# Reading a minibinder's interface with GroES

A tryptophan on a short helix is the landmark of this site, with hydrophobic side chains beside it and charged ones around them. The target is the co-chaperonin GroES from an uncultured virus, and the binder is a helical minibinder of 94 residues.

Target sequence: MIIKPFGDKILVKPIEREKSVIPGFVMHEEYNTGEVVAVGPGKKIKEGKYDIMPVSIGDRIRFGVMGKDEYLKFQPVMHNNEKHLLMSWQDVCFIEEKE

Starting binder: SFERKLRRFRKKERKINRQFLKLGRALRGSPLAELSRKLNRQQARVYESGGKDEEAYREIFDIGREILDRLSEEELEYLRDRGFDYEFVREILN

Structure prediction before any mutation:
């Protein structure tokens, strides 16, 4: 199934981070990090012109409010039996650089 | 002064950061791509410090101004056609 966001929306697959503070026990933390898996066309500015979409499929992004964990602030969407988040690119704080 | 510039920047921080994202997307593949990635790394430092890393802000100002100074006319035209607000960004970084 293919999800095609409208306007300035993007579909993000959250990335969980594992943290081990006790030997043999792994904790999962939500760090407002995700991978962009679908990108809308952008908002129409005028006939034939669309606002730039500053993220691309495959980008790893940090989103939400600076310095805070965002909990359930974005619309959840199930895709391929995995939780995804639907948001505007305007909620992106920065793009994490790949090595 | 740096303090005055930082106060002004913080008042518009979400708006300016969105402009920086547009800038970075447009500059992928250009000679300025590495500077754009460097700018993005400073934004990451600001985010991770909760807005307290003043050295990262100083680098944002310096790198941002350098990028604006080096944009080609073609790059600027492309950006403006797609919602980039050059005058706003220049004002905030000055």

All structures and binding outcomes here come from computation, and none has been measured. Each variant adds one mutation to the incumbent, the best design so far.

## 1. A44F

Is A44F bad news for binding? Yes, predicted binding suffers, and the starting design stays.

Ala44, on binder helix 2, rests against the target's Phe94, as does its replacement. Nearby packing shifts, and the binder's Arg28 loses its hydrogen bond to target Ser56. The larger side chain may nudge the binder out of position.

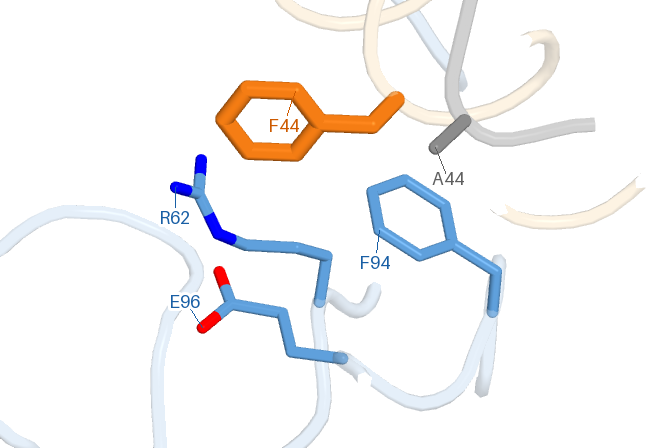
A44F is shown with the old side chain in gray, the new one in orange, and target Arg62, Phe94 and Glu96 in blue. Dashes in these pictures mark polar contacts in a single prediction; the description keeps to bonds found in a majority of the models.

## 2. Y47E

Is the Y47E variant worth pursuing? No, it is predicted to bind far worse.

Tyr47, on binder helix 2, nestles among the target's Arg62, Met66, Cys93 and Phe94. With glutamate, no reliable bound arrangement emerges. A charged carboxylate is probably a poor substitute for a ring on this largely nonpolar patch.

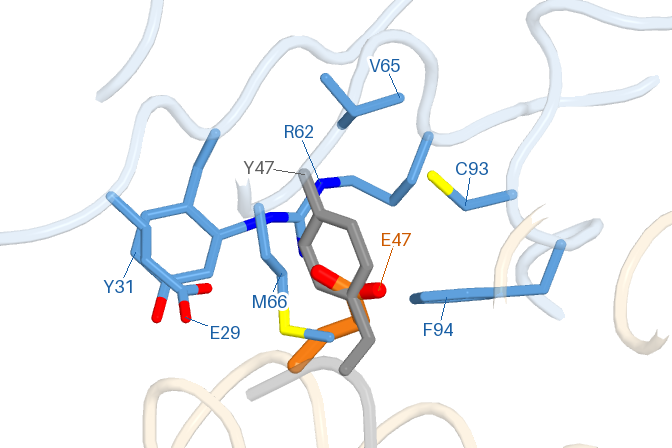
Y47E is shown among target residues including Arg62, Met66, Cys93 and Phe94.

## 3. G50W

Can G50W be regarded as beneficial for engaging the target? Yes, modelled binding improves, and this variant becomes the incumbent.

Position 50 lies in a binder loop, where glycine and tryptophan alike only graze the target's Met66. The contacts do not explain the gain.

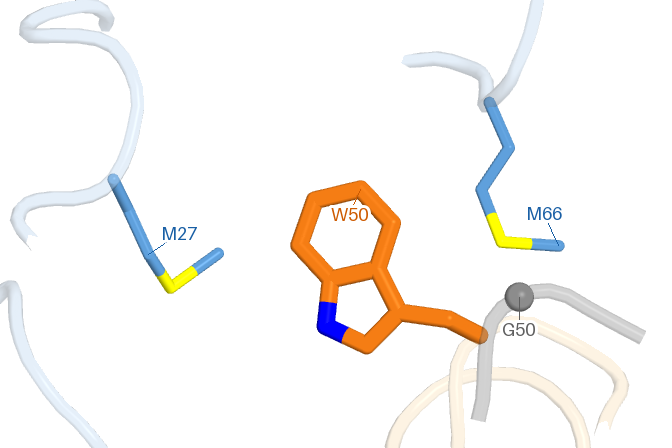
G50W appears with target Met27 and Met66.

## 4. R82N

What is the predicted effect of R82N on binding? Positive. The new incumbent carries both G50W and R82N.

Arg82, on binder helix 4, lies against the target's Ile52, and their backbones share a hydrogen bond. Asparagine keeps only the packing, and the binder's Asp81 loses its salt bridge to target Lys49. Meanwhile, binder Leu21 and Gln43 gain contact with target Phe94, and binder Arg14 with target Val65. The shorter, neutral side chain may let the binder settle closer to this hydrophobic surface.

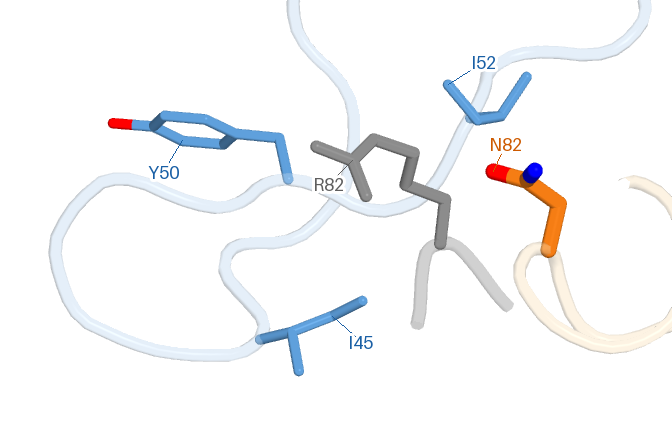
R82N is drawn with target Ile45, Tyr50 and Ile52.

## 5. W50G

Can the W50G variant out-bind the incumbent? Yes, it is predicted to, and it takes over, carrying only R82N.

The restored glycine skims the target's Met66, just as tryptophan does, and binder Arg14 leaves target Val65. Neither observation explains the gain. Tryptophan is favored alongside binder Arg82 and glycine alongside Asn82, so the preference may depend on context or reflect variability in the predictions.

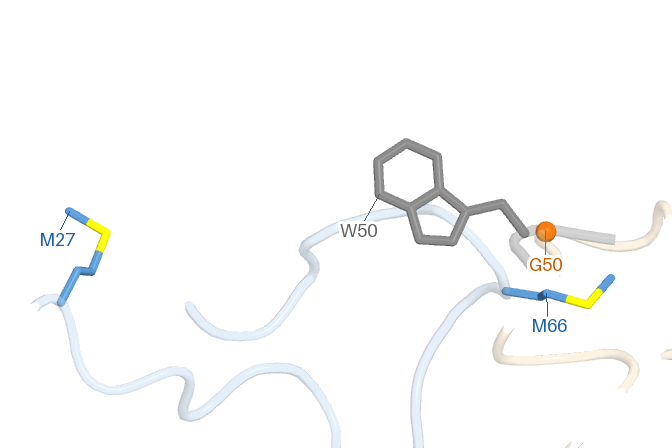
W50G appears with target Met27 and Met66.

## 6. Q43M

If Q43M is made, does binding suffer? Yes, predicted binding weakens, so glutamine stays.

Either side chain reaches from binder helix 2 to the target's Phe94, but with methionine the binder's Leu21 loses touch with that ring. The added hydrophobicity may come at the cost of a neighbor's fit.

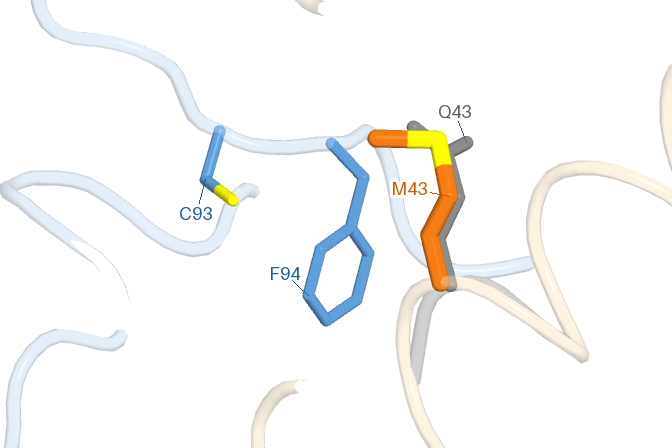
Q43M is shown beside target Cys93 and Phe94.

## 7. R7E

Is R7E bad news for binding? No, the prediction is about the same, and the incumbent stands.

Neither arginine nor glutamate at this spot on binder helix 1 makes lasting contact with the target, which probably explains why reversing the charge matters so little.

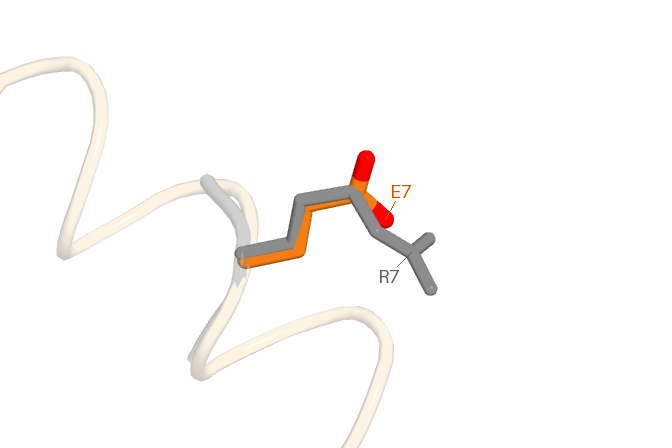
R7E is shown with no target residue near enough to draw.

## 8. K22M

Is the K22M variant worth pursuing? No, it is expected to bind worse.

Lys22, on binder helix 1, forms a salt bridge with the target's Asp51 and leans on its Pro54 and Trp89, the landmark tryptophan. Methionine keeps that packing and adds target Ile52, but cannot pair with a charge. The salt bridge appears to be worth more than the extra nonpolar contact.

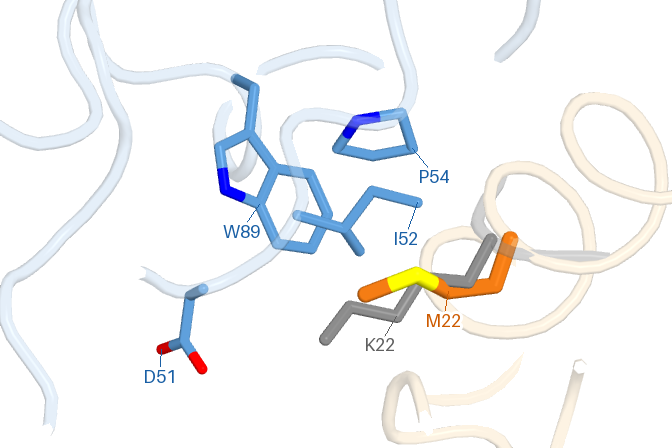
K22M is drawn with target Asp51, Ile52, Pro54 and Trp89.

## 9. L21F

Can L21F be regarded as beneficial for engaging the target? No, it is predicted to be highly detrimental.

Leu21, on binder helix 1, fits into a hydrophobic patch formed by the target's Pro54, Trp89, Val92, Phe94 and Ile95. The phenylalanine variant cannot be placed on the target with confidence. Both side chains are nonpolar, so size and shape are the likely problem.

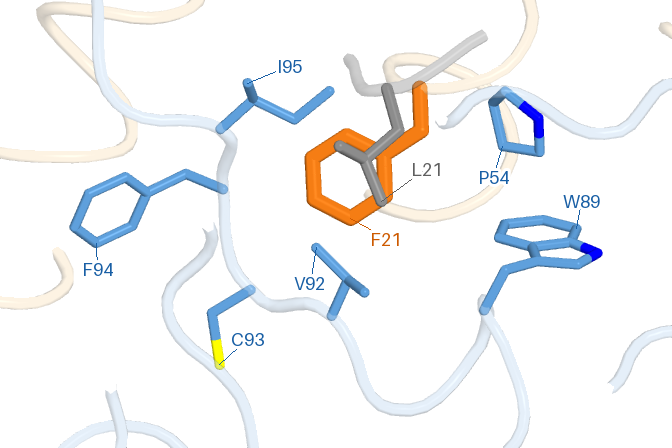
L21F is shown among target Pro54, Trp89, Val92, Cys93, Phe94 and Ile95.

## 10. Y47F

What is the predicted effect of Y47F on binding? Neutral. The incumbent keeps its tyrosine.

The binder's Tyr47 now hydrogen-bonds to target Asn32 and the backbone of target Phe63. Phenylalanine gives up those bonds, yet touches Asn32 and retains the packing against the target's Arg62, Met66, Cys93 and Phe94. This suggests that the ring matters much more than the hydroxyl.

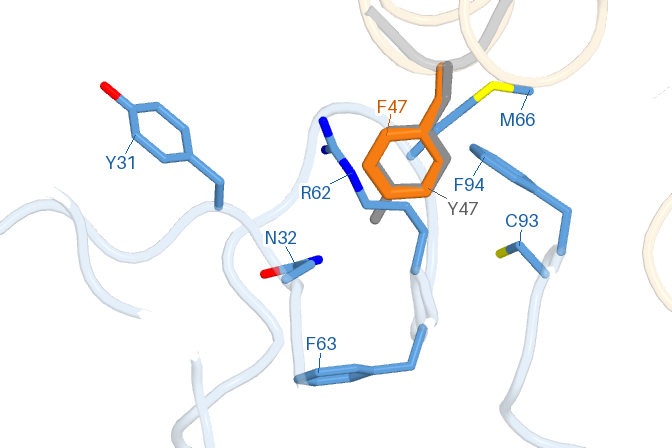
Y47F appears with target residues including Asn32, Arg62, Phe63, Met66 and Phe94.

## 11. Y47N

Can the Y47N variant out-bind the incumbent? No, its predicted binding falls far short.

Asparagine still meets the target's Arg62, Met66 and Phe94, but not Cys93, and its hydrogen bonds go instead to Arg62 and the backbone of target Gly67. Salt bridges from binder Arg41 to target Glu97 and from binder Glu48 to target Arg62 disappear. New polar contacts apparently cannot replace a broad aromatic surface.

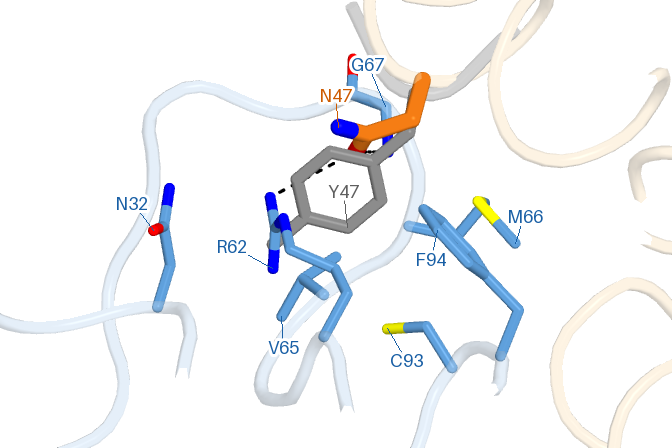
Y47N is drawn with target residues including Arg62, Met66, Gly67 and Phe94.

## 12. R18I

If R18I is made, does binding suffer? Yes, computed binding declines, so arginine stays.

Arg18, on binder helix 1, lies along the target's Trp89 and Gln90 and hydrogen-bonds to the Gln90 backbone. Isoleucine preserves the packing but loses the bond. The binder's Arg14 picks up a bond to that backbone, seemingly without making up the difference.

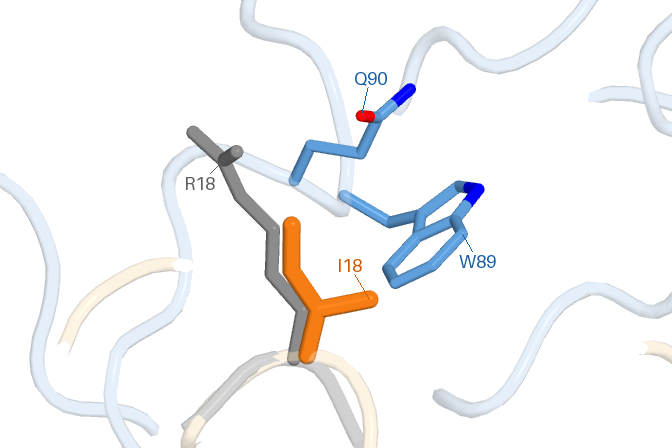
R18I is shown beside target Trp89 and Gln90.

## 13. R37Y

Is R37Y bad news for binding? Yes, predicted binding suffers badly.

Arg37, on binder helix 2, rests against the target's Glu97 and forms a salt bridge with it. The tyrosine variant yields no trustworthy complex, so its contacts are unknown. Lost charge pairing is a plausible cause, though the ring's bulk could also contribute.

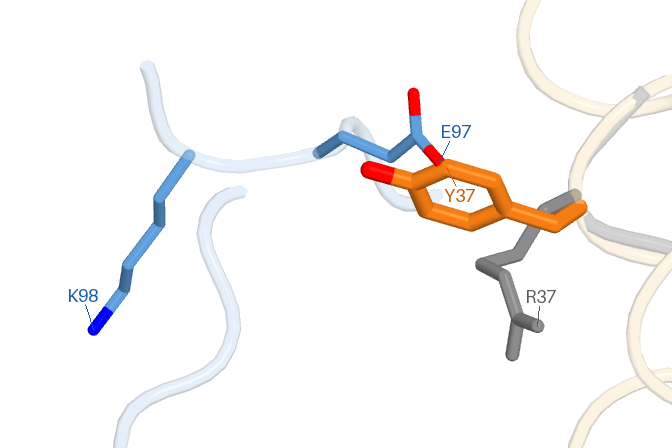
R37Y is overlaid on the earlier design's pose, with target Glu97 and Lys98.

## 14. Y47E

Is Y47E worth pursuing now that the binder carries R82N? No, it is again predicted to bind far worse.

Tyrosine's packing and hydrogen bonds in the patch around target Met66 and Phe94 give way to a complex too uncertain to interpret. The need for a ring here seems to hold with either residue at binder position 82.

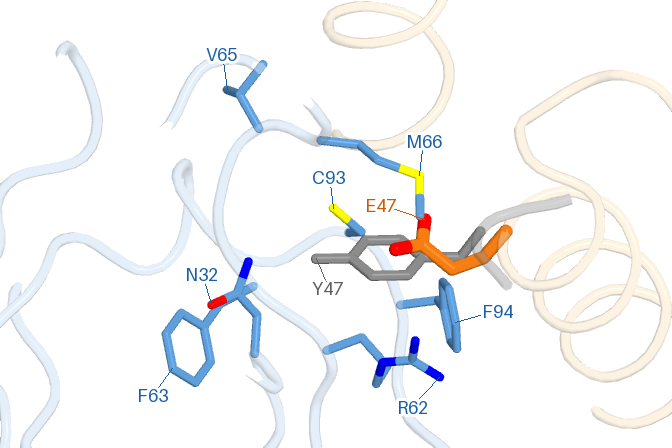
Y47E appears with target residues including Asn32, Arg62, Met66 and Phe94.

## 15. Y78V

Can Y78V be regarded as beneficial for engaging the target? No, it is predicted to be inconsequential, and the incumbent remains.

Tyr78, on binder helix 4, only brushes the target's Ile52, and valine makes no persistent contact. There is probably little to lose at this fringe of the interface.

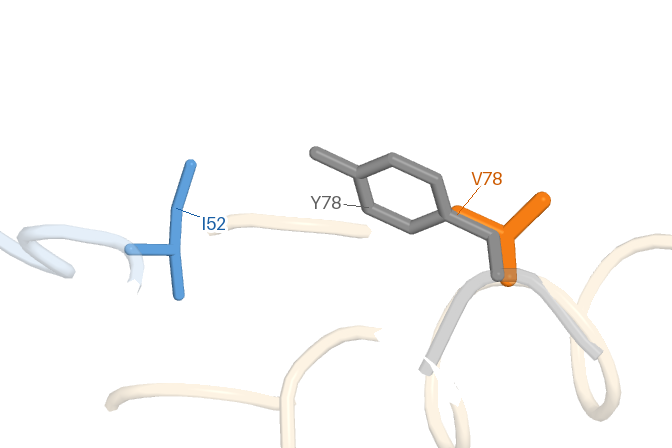
Y78V is drawn with target Ile52.

## 16. Y57R

What is the predicted effect of Y57R on binding? Negative. The mutation is dropped.

Tyr57, on binder helix 3, has only glancing contact with target Met66, and arginine finds no stable partner on the target. Binder Lys22 gains contact with target Ile52, and binder Asn40 bonds to the backbone of target Ile95, but binder Leu21 and Gln43 leave target Phe94. The harm may be indirect, arising from a shift in how the helices sit.

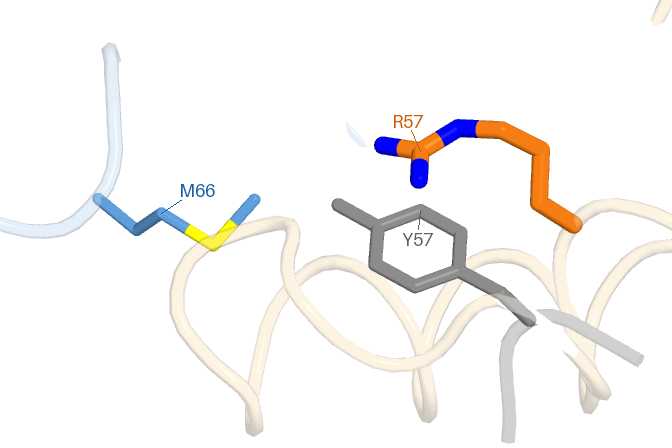
Y57R is shown with target Met66.

## The resulting design

The best design is the variant from the W50G step. It differs from the start only by R82N, yet is predicted to bind far better.

Final binder: SFERKLRRFRKKERKINRQFLKLGRALRGSPLAELSRKLNRQQARVYESGGKDEEAYREIFDIGREILDRLSEEELEYLRDNGFDYEFVREILN

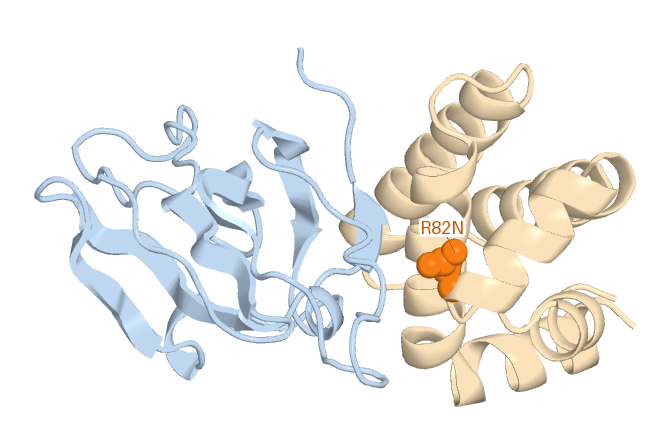
The whole final complex shows the target in pale blue and the binder in pale orange, with the side chain changed by R82N as orange spheres.

## What this target wants

The predictions favor a closely fitted hydrophobic center supplied by binder helices 1 and 2. Leucine at position 21 suits the patch around target Trp89 and Phe94, and tyrosine or phenylalanine at 47 suits the one around target Met66. Against target Phe94, alanine at 44 and glutamine at 43 fare better than the more hydrophobic replacements tried. On helix 4, asparagine at 82 is preferred to arginine beside target Ile52.

Around that center, the predictions favor long, positive binder side chains: Arg18 for the target's Gln90 backbone, Lys22 for its Asp51 and Arg37 for its Glu97. Binder positions 7 and 78 tolerate the mutations tried, and 50 shows no consistent preference. The changes to avoid are extra bulk at 21 or 44, loss of the ring at 47, uncharged replacements at 18, 22 or 37, and arginine in place of the binder's Tyr57.